# Mutational analysis of a nanobody against HPr

The target is the bacterial phosphocarrier protein HPr: MIRKKFVINAKYGVHLRPAVRIYEAIKDSRSKVEIKKDDNVVDARSTLGIITLNILPGDTIEIIVNGPDEQEVIERLTNLIEYQRLGEEDDN

The starting nanobody, numbered sequentially along its chain, is: QVQLVESGGGLVQAGGSLRLSCAASGSSISTYAIGWYRQAPGKQRELVAVINSNGGTNYADSVEGRSTISSDNAKNTVYLQLSSLKPEDTAVYYCNAVPQFPPRGEPIEDYWGQGTQVTVSS

The predicted pose of the binder on its target:
């Protein structure tokens, strides 16, 4: 099981487009993936659930990955969240 | 606990329009985010439209400009208006409700309807 915290740097936080990108990054994984903000935890395979966390720029989230490919999943999510800013440049 | 029933699906010609309804019972929709998903044969289910409890909306690129999600709190119902329909819009459409402000420390549970079939012929 891997737990990693992220500070969200996308300009508009995690709305529908970033939420879909998170889902697509993990949809074929064999690991359970959860996203936690404050005391609320959602399944990362629930795109609507991710949106309900109301993740804003500057928020800290924790991603919890548990399964056989957990290392690959956390690396993919790290690239998406920290380096690609949830794909924000493609939204322009 | 909320129960969801979708309606308004059917067979429609390309270029036509449909209004899908998601009727809720057991709880008020005012405390949920409501989403419309669709699942085409052999495809994964995808989120197409969202209305938050405060009325804010979001749309997937595939339906933006051709769809409108709205709510009627008095009827406890959420609507998805689809227009300029294309054969690729053919799918089972599902309504999904997620609590917007759940109690702290509890896993968020969501609720699903049974779906309504939309078939768009050329």
């Amino acid at each position: 099981m891997i737990r990693k915290k992220f500070v969200i740097n996308a300009k508009y936080g995690v709305h529908l487009r970033p939420a879909v990108r998170i889902y697509e990054a993990i949809k074929d994984s064999r690991s359970k993936v959860e996203i936690k903000k404050d005391d609320n935890v959602v399944d990362a395979r629930s795109t609507l659930g991710i949106i309900t966390l109301n993740i804003l720029p500057g928020d800290t989230i924790e991603i919890i990955v548990n399964g056989p490919d957990e290392q690959e999943v956390i690396e993919r999510l790290t690239n998406l969240i920290e380096y690609q800013r949830l794909g924000e440049e493609d939204d322009n | 606990q909320v129960q969801l029933v979708e309606s308004g699906g059917g067979l429609v010609q390309a270029g036509g329009s449909l209004r899908l309804s998601c009727a809720a019972s057991g709880s008020s929709i005012s405390t949920y985010a409501i989403g419309w998903y669709r699942q085409a044969p052999g495809k994964q289910r995808e989120l197409v439209a969202v209305i938050n409890s405060n009325g804010g909306t979001n749309y997937a690129d595939s339906v933006e400009g051709r769809s409108t999600i709205s709510s009627d709190n008095a009827k406890n119902t959420v609507y998805l208006q689809l227009s300029s329909l294309k054969p690729e819009d053919t799918a089972v459409y599902y309504c999904n409700a997620v609590p917007q402000f759940p109690p702290r420390g509890e896993p968020i549970e969501d609720y699903w309807g049974q779906g309504t079939q939309v078939t768009v012929s050329s």

All structures, and the effect of every mutation, are inferred from computational predictions rather than measured.

## The surface facing Leu48 and Leu16

Round 1 combines G35K and P103G. The nanobody's Gly35 (CDR1) grazes HPr Leu48, while its Pro103 (CDR3) has no consistent partner. The pair is predicted to diminish binding sharply, and no reliable pose emerges. Lysine may bring too much bulk and charge against the leucine, or glycine may loosen the loop.

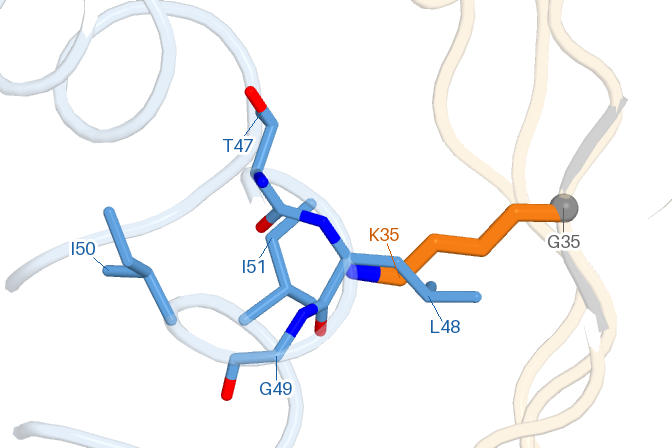
G35K overlaid on the earlier pose near HPr Thr47 to Ile51, with the old residue gray, the new one orange and target residues blue. In every panel, a dashed line is a polar contact in that particular model; a bond that most other predictions lack is treated as absent in the text.

Round 2 makes N58G and V98G. Asn58 (CDR2) rests on HPr Leu16, and Val98 (CDR3) covers HPr Leu48, Gly49 and Thr52. This is predicted to diminish binding and leaves the pose uncertain, plausibly because two packing side chains vanish together.

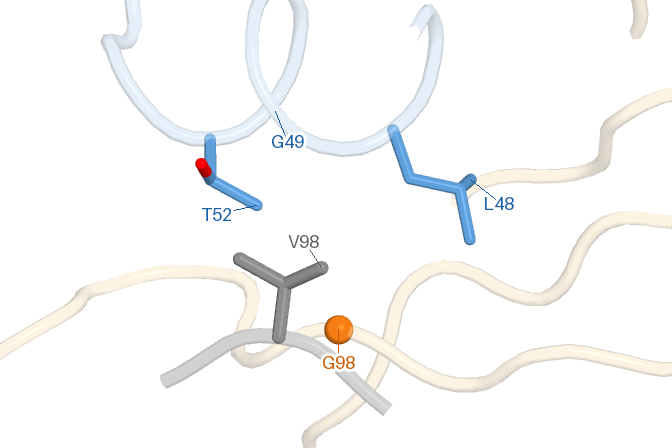
V98G beside HPr Leu48, Gly49 and Thr52.

In round 3, G35I accompanies R104N and E106N in CDR3. Gly35 skims HPr Leu48; Arg104 packs against HPr Asp39 and forms a salt bridge with it, while Glu106 only brushes that aspartate. Predicted binding diminishes greatly, with no dependable pose. Crowding at position 35 and the loss of arginine's charge are both possible causes.

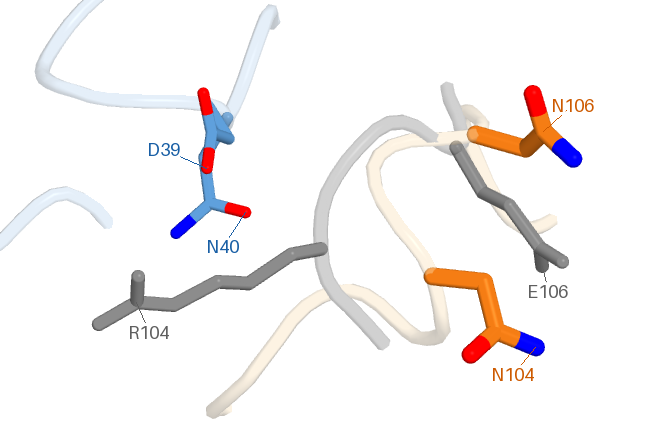
R104N and E106N overlaid on the earlier pose near HPr Asp39 and Asn40.

Round 4 tests I34R (CDR1) and Y59F (CDR2), whose original residues lightly touch HPr Leu48 and Leu16, respectively. The mutations are predicted to diminish binding severely, and the complex becomes uncertain. Position 34 usually points into a nanobody's core, where arginine could disturb the fold.

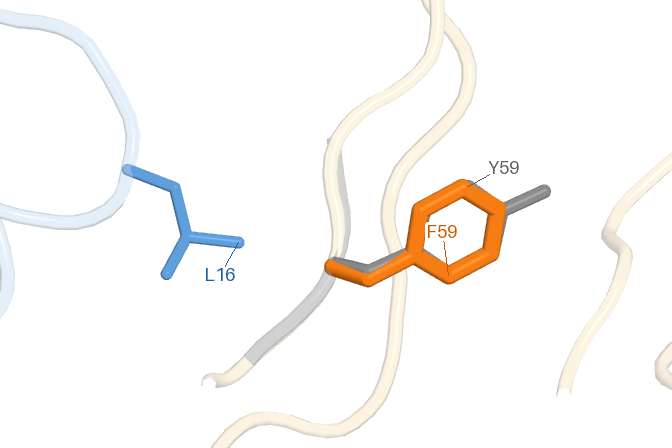
Y59F overlaid on the earlier pose beside HPr Leu16.

Round 5 brings together I34F, P99Q and G105Y. Ile34 lies at the edge of HPr Leu48; in CDR3, Pro99 has no steady contact and Gly105 hydrogen-bonds to HPr Asp39, backbone to backbone. The combination is predicted to diminish binding and yields no convincing pose. Replacing proline and glycine may reshape CDR3, although the phenylalanine could also be responsible.

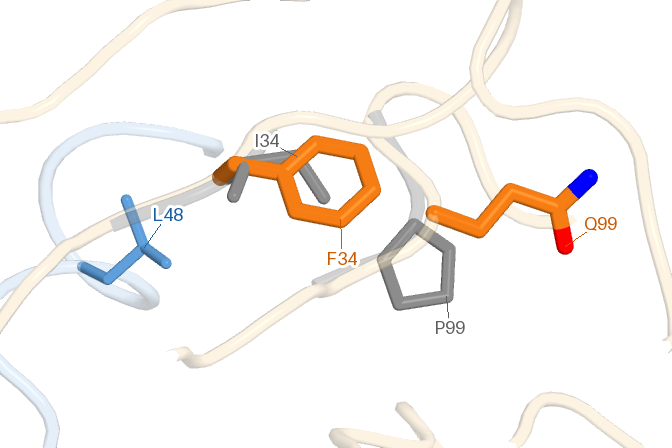
I34F and P99Q overlaid on the earlier pose near HPr Leu48.

Round 6 changes only the asparagine resting on HPr Leu16, through N58V. This is predicted to diminish binding steeply, and no pose can be trusted. Although its neighbor is hydrophobic, the position may need a polar amide rather than a short, branched hydrocarbon. The starting design remains the current lead.

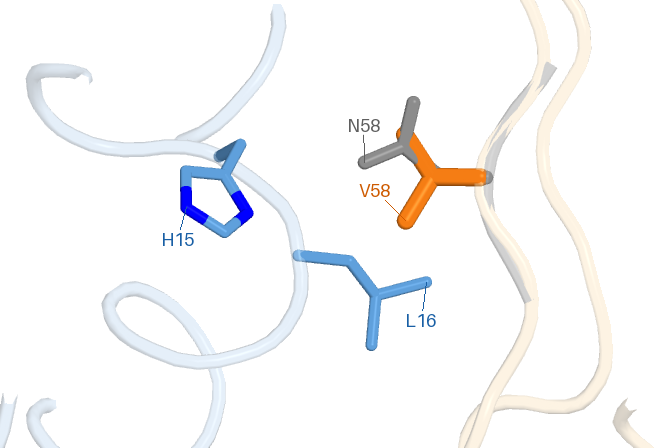
N58V overlaid on the earlier pose beside HPr His15 and Leu16.

## CDR3 and the surface from Asp39 to Thr52

Round 7 introduces P107L at a CDR3 residue that just reaches HPr Val41. The mutation is predicted to boost binding greatly, and the variant becomes the current lead. Leu107 touches the valine just as lightly, so its contacts do not explain the gain. Removing proline frees the backbone and restores an amide hydrogen, which might help the loop settle along the target's strand.

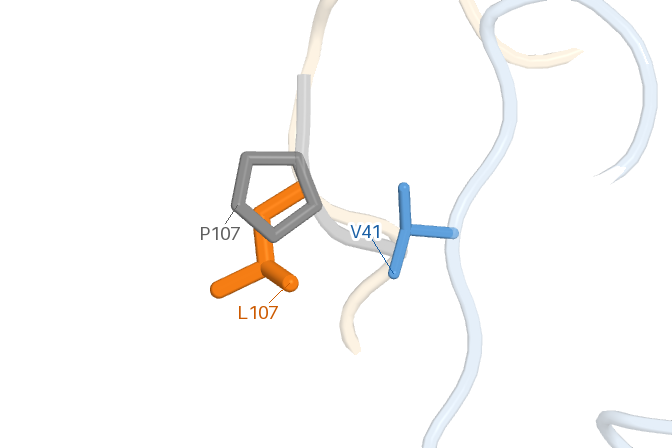
P107L beside HPr Val41.

Round 8 pairs G35P, next to HPr Leu48, with V98G, which removes the side chain covering HPr Leu48, Gly49 and Thr52. A large drop in binding is predicted, without a reliable pose. Proline may distort the nanobody's strand while glycine leaves a cavity.

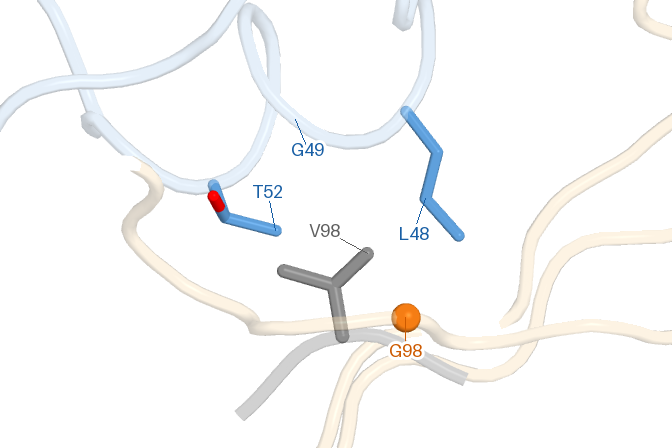
V98G overlaid on the earlier pose near HPr Leu48, Gly49 and Thr52.

Round 9 tries I108L. In the current lead, Ile108 of CDR3 packs against HPr Asn40 and Val42. The swap is predicted to diminish binding. Leucine keeps the Val42 contact but loses Asn40, suggesting that its different branching fits this version of the loop less well.

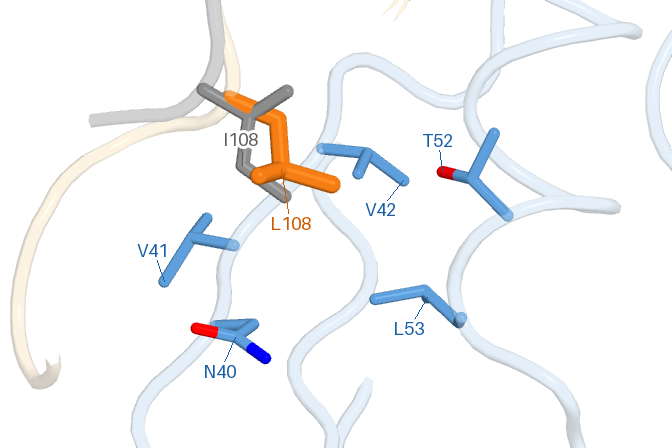
I108L near HPr Asn40, Val41, Val42, Thr52 and Leu53.

Round 10 combines I108L with N58Q and F101P. Ile108 lies on HPr Asn40 and Val42, Asn58 lies on HPr Leu16, and Phe101 (CDR3) has no stable partner. Together they are predicted to boost binding, and all three enter the current lead. Gln58 still packs on HPr Leu16 and adds a hydrogen bond to its backbone, while Leu108 packs on HPr Val42 and pairs with the Val41 backbone. Pro101 makes no lasting contact, but Pro102 now meets HPr Asn40 and Leu107 meets HPr Glu34, as Val98 loses HPr Gly49. Glutamine's longer reach and a reshaped loop may both contribute; since I108L alone was unfavorable, any benefit from it depends on its companions.

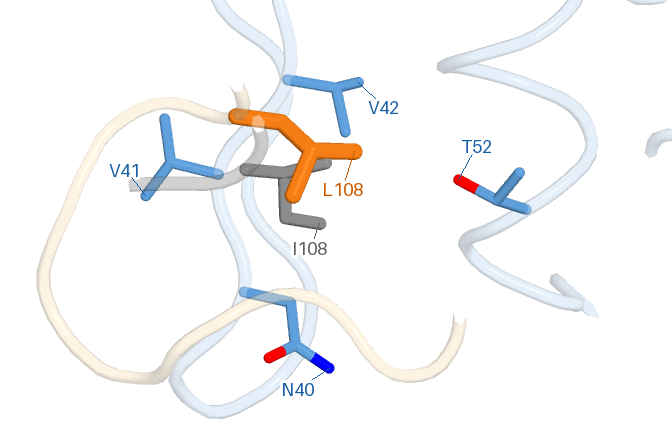
I108L near HPr Asn40, Val41, Val42 and Thr52.

Round 11 applies V98M to the valine now touching HPr Leu48 and Thr52. Binding is predicted to stay about the same, and the current lead stands. Methionine keeps Leu48 and trades Thr52 for Gly49. Elsewhere, Asp61 gains packing on HPr Arg17, while Gly105 loses its bond to HPr Asp39 and Leu107 leaves HPr Glu34. The site apparently tolerates a longer hydrophobic side chain without rewarding it.

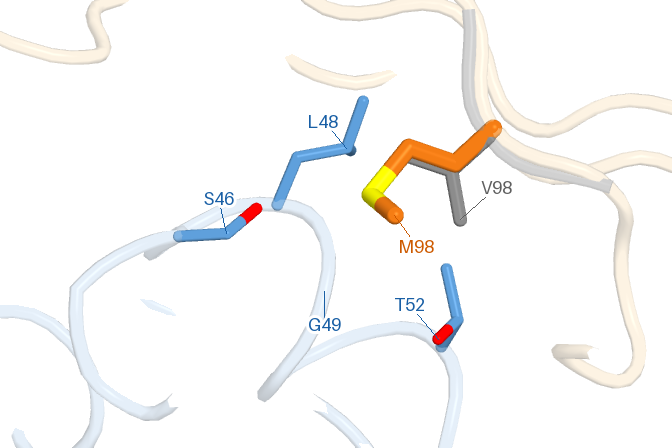
V98M near HPr Ser46, Leu48, Gly49 and Thr52.

Round 12 makes P102S and E106Y, where Pro102 packs on HPr Asn40 and Glu106 grazes HPr Val41. The pair is predicted to boost binding and joins the current lead. The backbones of Ser102 and Tyr106 both hydrogen-bond to HPr Asn40, and Tyr106 also pairs with the backbones of HPr Asp39 and Val41. Ala33, Val98 and Pro101 gain packing on HPr Thr52, Gly49 and Asn40, respectively. The new network seems to outweigh the loss of the Arg104 salt bridge and packing and of the Gly105 bond, all to HPr Asp39, though neither mutation can be credited alone.

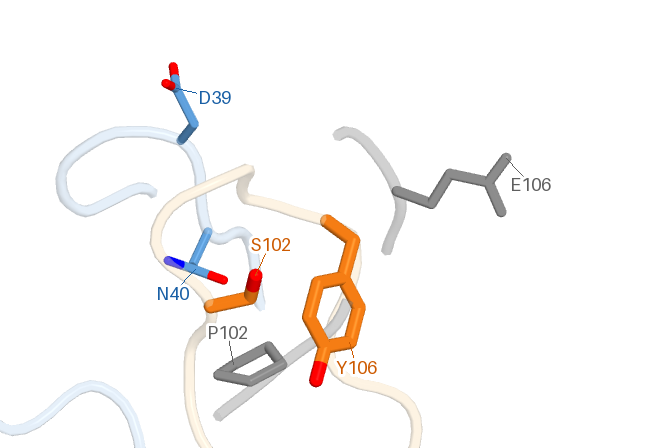
E106Y and P102S near HPr Asp39 and Asn40.

## CDR1, CDR2 and the helical face

Round 13 couples G35D with R104S. Gly35 borders HPr Leu48, and Arg104 now only skims HPr Asp39. The pair is predicted to diminish binding drastically, leaving no credible pose. With the salt bridge already gone, the likelier cause is a carboxylate pressed against the leucine.

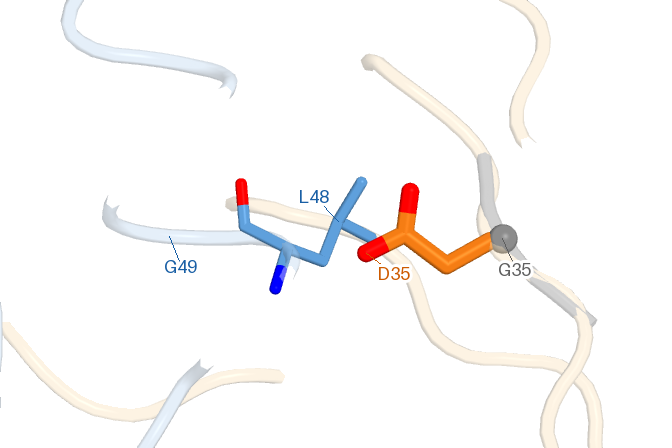
G35D overlaid on the earlier pose near HPr Leu48 and Gly49.

Round 14 uses A33L to enlarge a CDR1 residue that rests on HPr Thr52. This is predicted to diminish binding substantially. Leu33 does reach HPr Leu48, Ile51 and Thr52, Leu47 gains HPr Leu48, and the Pro99 backbone bonds to HPr Thr52, but Val50 loses HPr Ile51. The added contacts do not account for the outcome; the leucine may crowd an already snug fit.

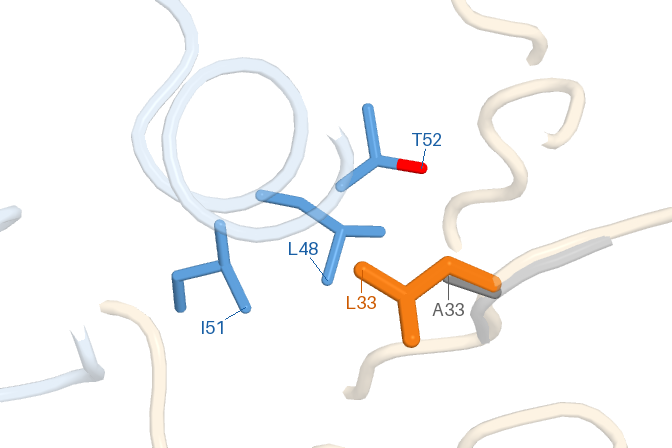
A33L beside HPr Leu48, Ile51 and Thr52.

Round 15 joins G35D to Y59T, at positions marginally touching HPr Leu48 and Leu16. Predicted binding diminishes sharply, and the pose is unresolved. Every replacement of Gly35 so far accompanies a large loss, which suggests little room there, although none is tested alone.

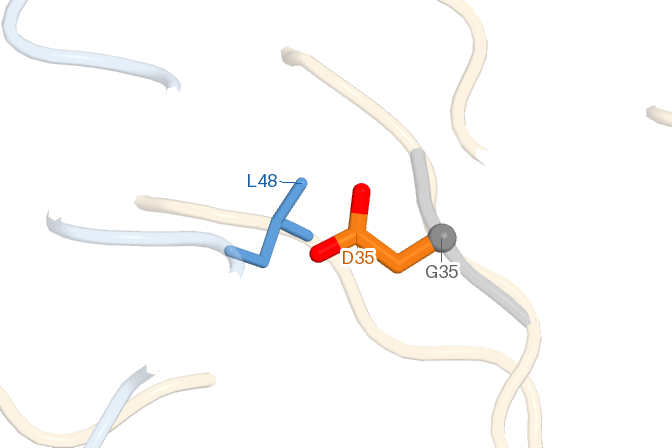
G35D overlaid on the earlier pose beside HPr Leu48.

Round 16 makes Q58A, trimming a glutamine that packs on HPr His15 and Leu16 and bonds to the Leu16 backbone. The mutation is predicted to diminish binding greatly. The nanobody shifts, bringing Ala58 against HPr Leu16, Arg17 and Val20, and Leu47 against HPr Val20 and Tyr23. Tyr37 loses its hold on HPr Leu48, and Ala33 leaves HPr Thr52. Together with the glycine and valine variants, this suggests that an amide at position 58 helps fix the orientation.

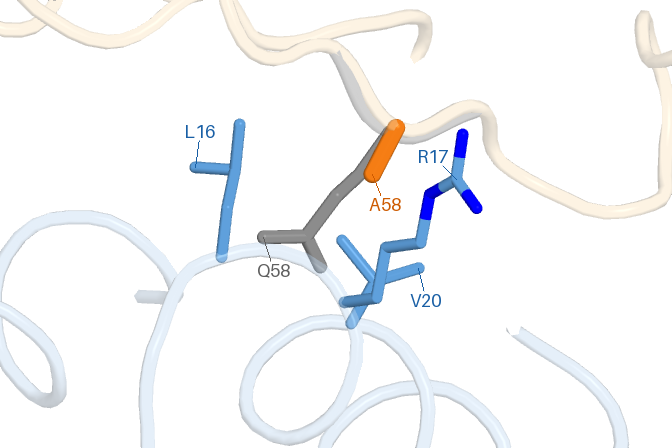
Q58A near HPr Leu16, Arg17 and Val20, with the previous nanobody overlaid on the new pose.

Round 17 tests V50T in CDR2, where valine packs on HPr Leu48 and Ile51. Predicted binding is essentially unchanged, and the current lead is kept. Threonine retains Leu48 but not Ile51, so its similar shape may be sufficient.

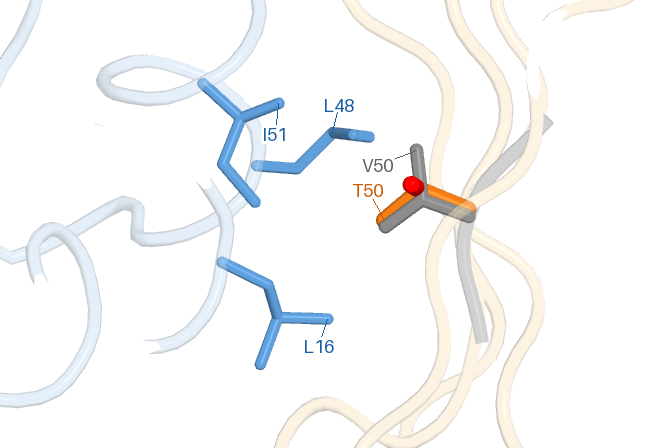
V50T near HPr Leu16, Leu48 and Ile51.

## What HPr favors in a binder

The best design comes from round 12 and carries N58Q, F101P, P102S, E106Y, P107L and I108L: QVQLVESGGGLVQAGGSLRLSCAASGSSISTYAIGWYRQAPGKQRELVAVINSNGGTQYADSVEGRSTISSDNAKNTVYLQLSSLKPEDTAVYYCNAVPQPSPRGYLLEDYWGQGTQVTVSS

Its modelled interface is confident, and together these mutations are predicted to boost binding far above the starting level.

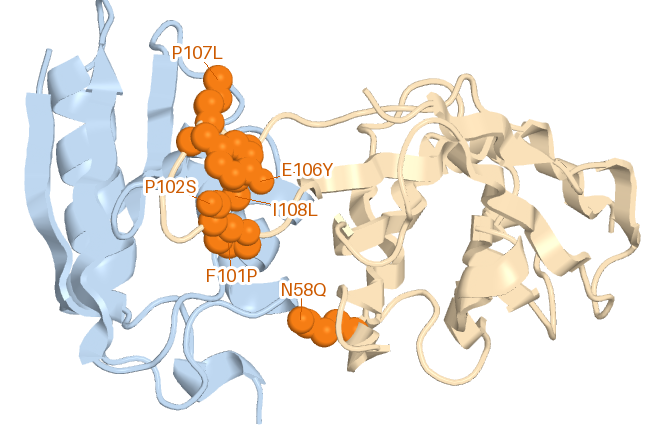
The final complex, with HPr pale blue, the nanobody pale orange and the mutated side chains as orange spheres.

The predictions favor a close fit over HPr Leu48, Ile51 and Thr52. The nanobody's Tyr37 and Asn96 pack on that leucine, with Tyr37 also bonding to its backbone. Around them, the preference is for small residues at 33 and probably 35, a valine-shaped residue at 50, and valine or methionine at 98.

At HPr Leu16, the predictions favor an amide at position 58, with glutamine reaching the backbone. Framework Leu47 packs on HPr Leu16 and Thr47, while Asp61, Gln44 and CDR3 Asp110 make polar links to HPr Arg17, Lys27 and Ser46, respectively; these positions are untested.

Along HPr Asp39 to Val42, the favored CDR3 makes backbone hydrogen bonds through Ser102, Tyr106 and Leu108, with leucine instead of proline at 107. The salt bridge to Asp39 appears dispensable. The predictions argue against bulk at 33, valine or alanine at 58 and, less certainly because the evidence comes from combined mutations, glycine at 98 or replacement of Ile34, Gly35 or Tyr59.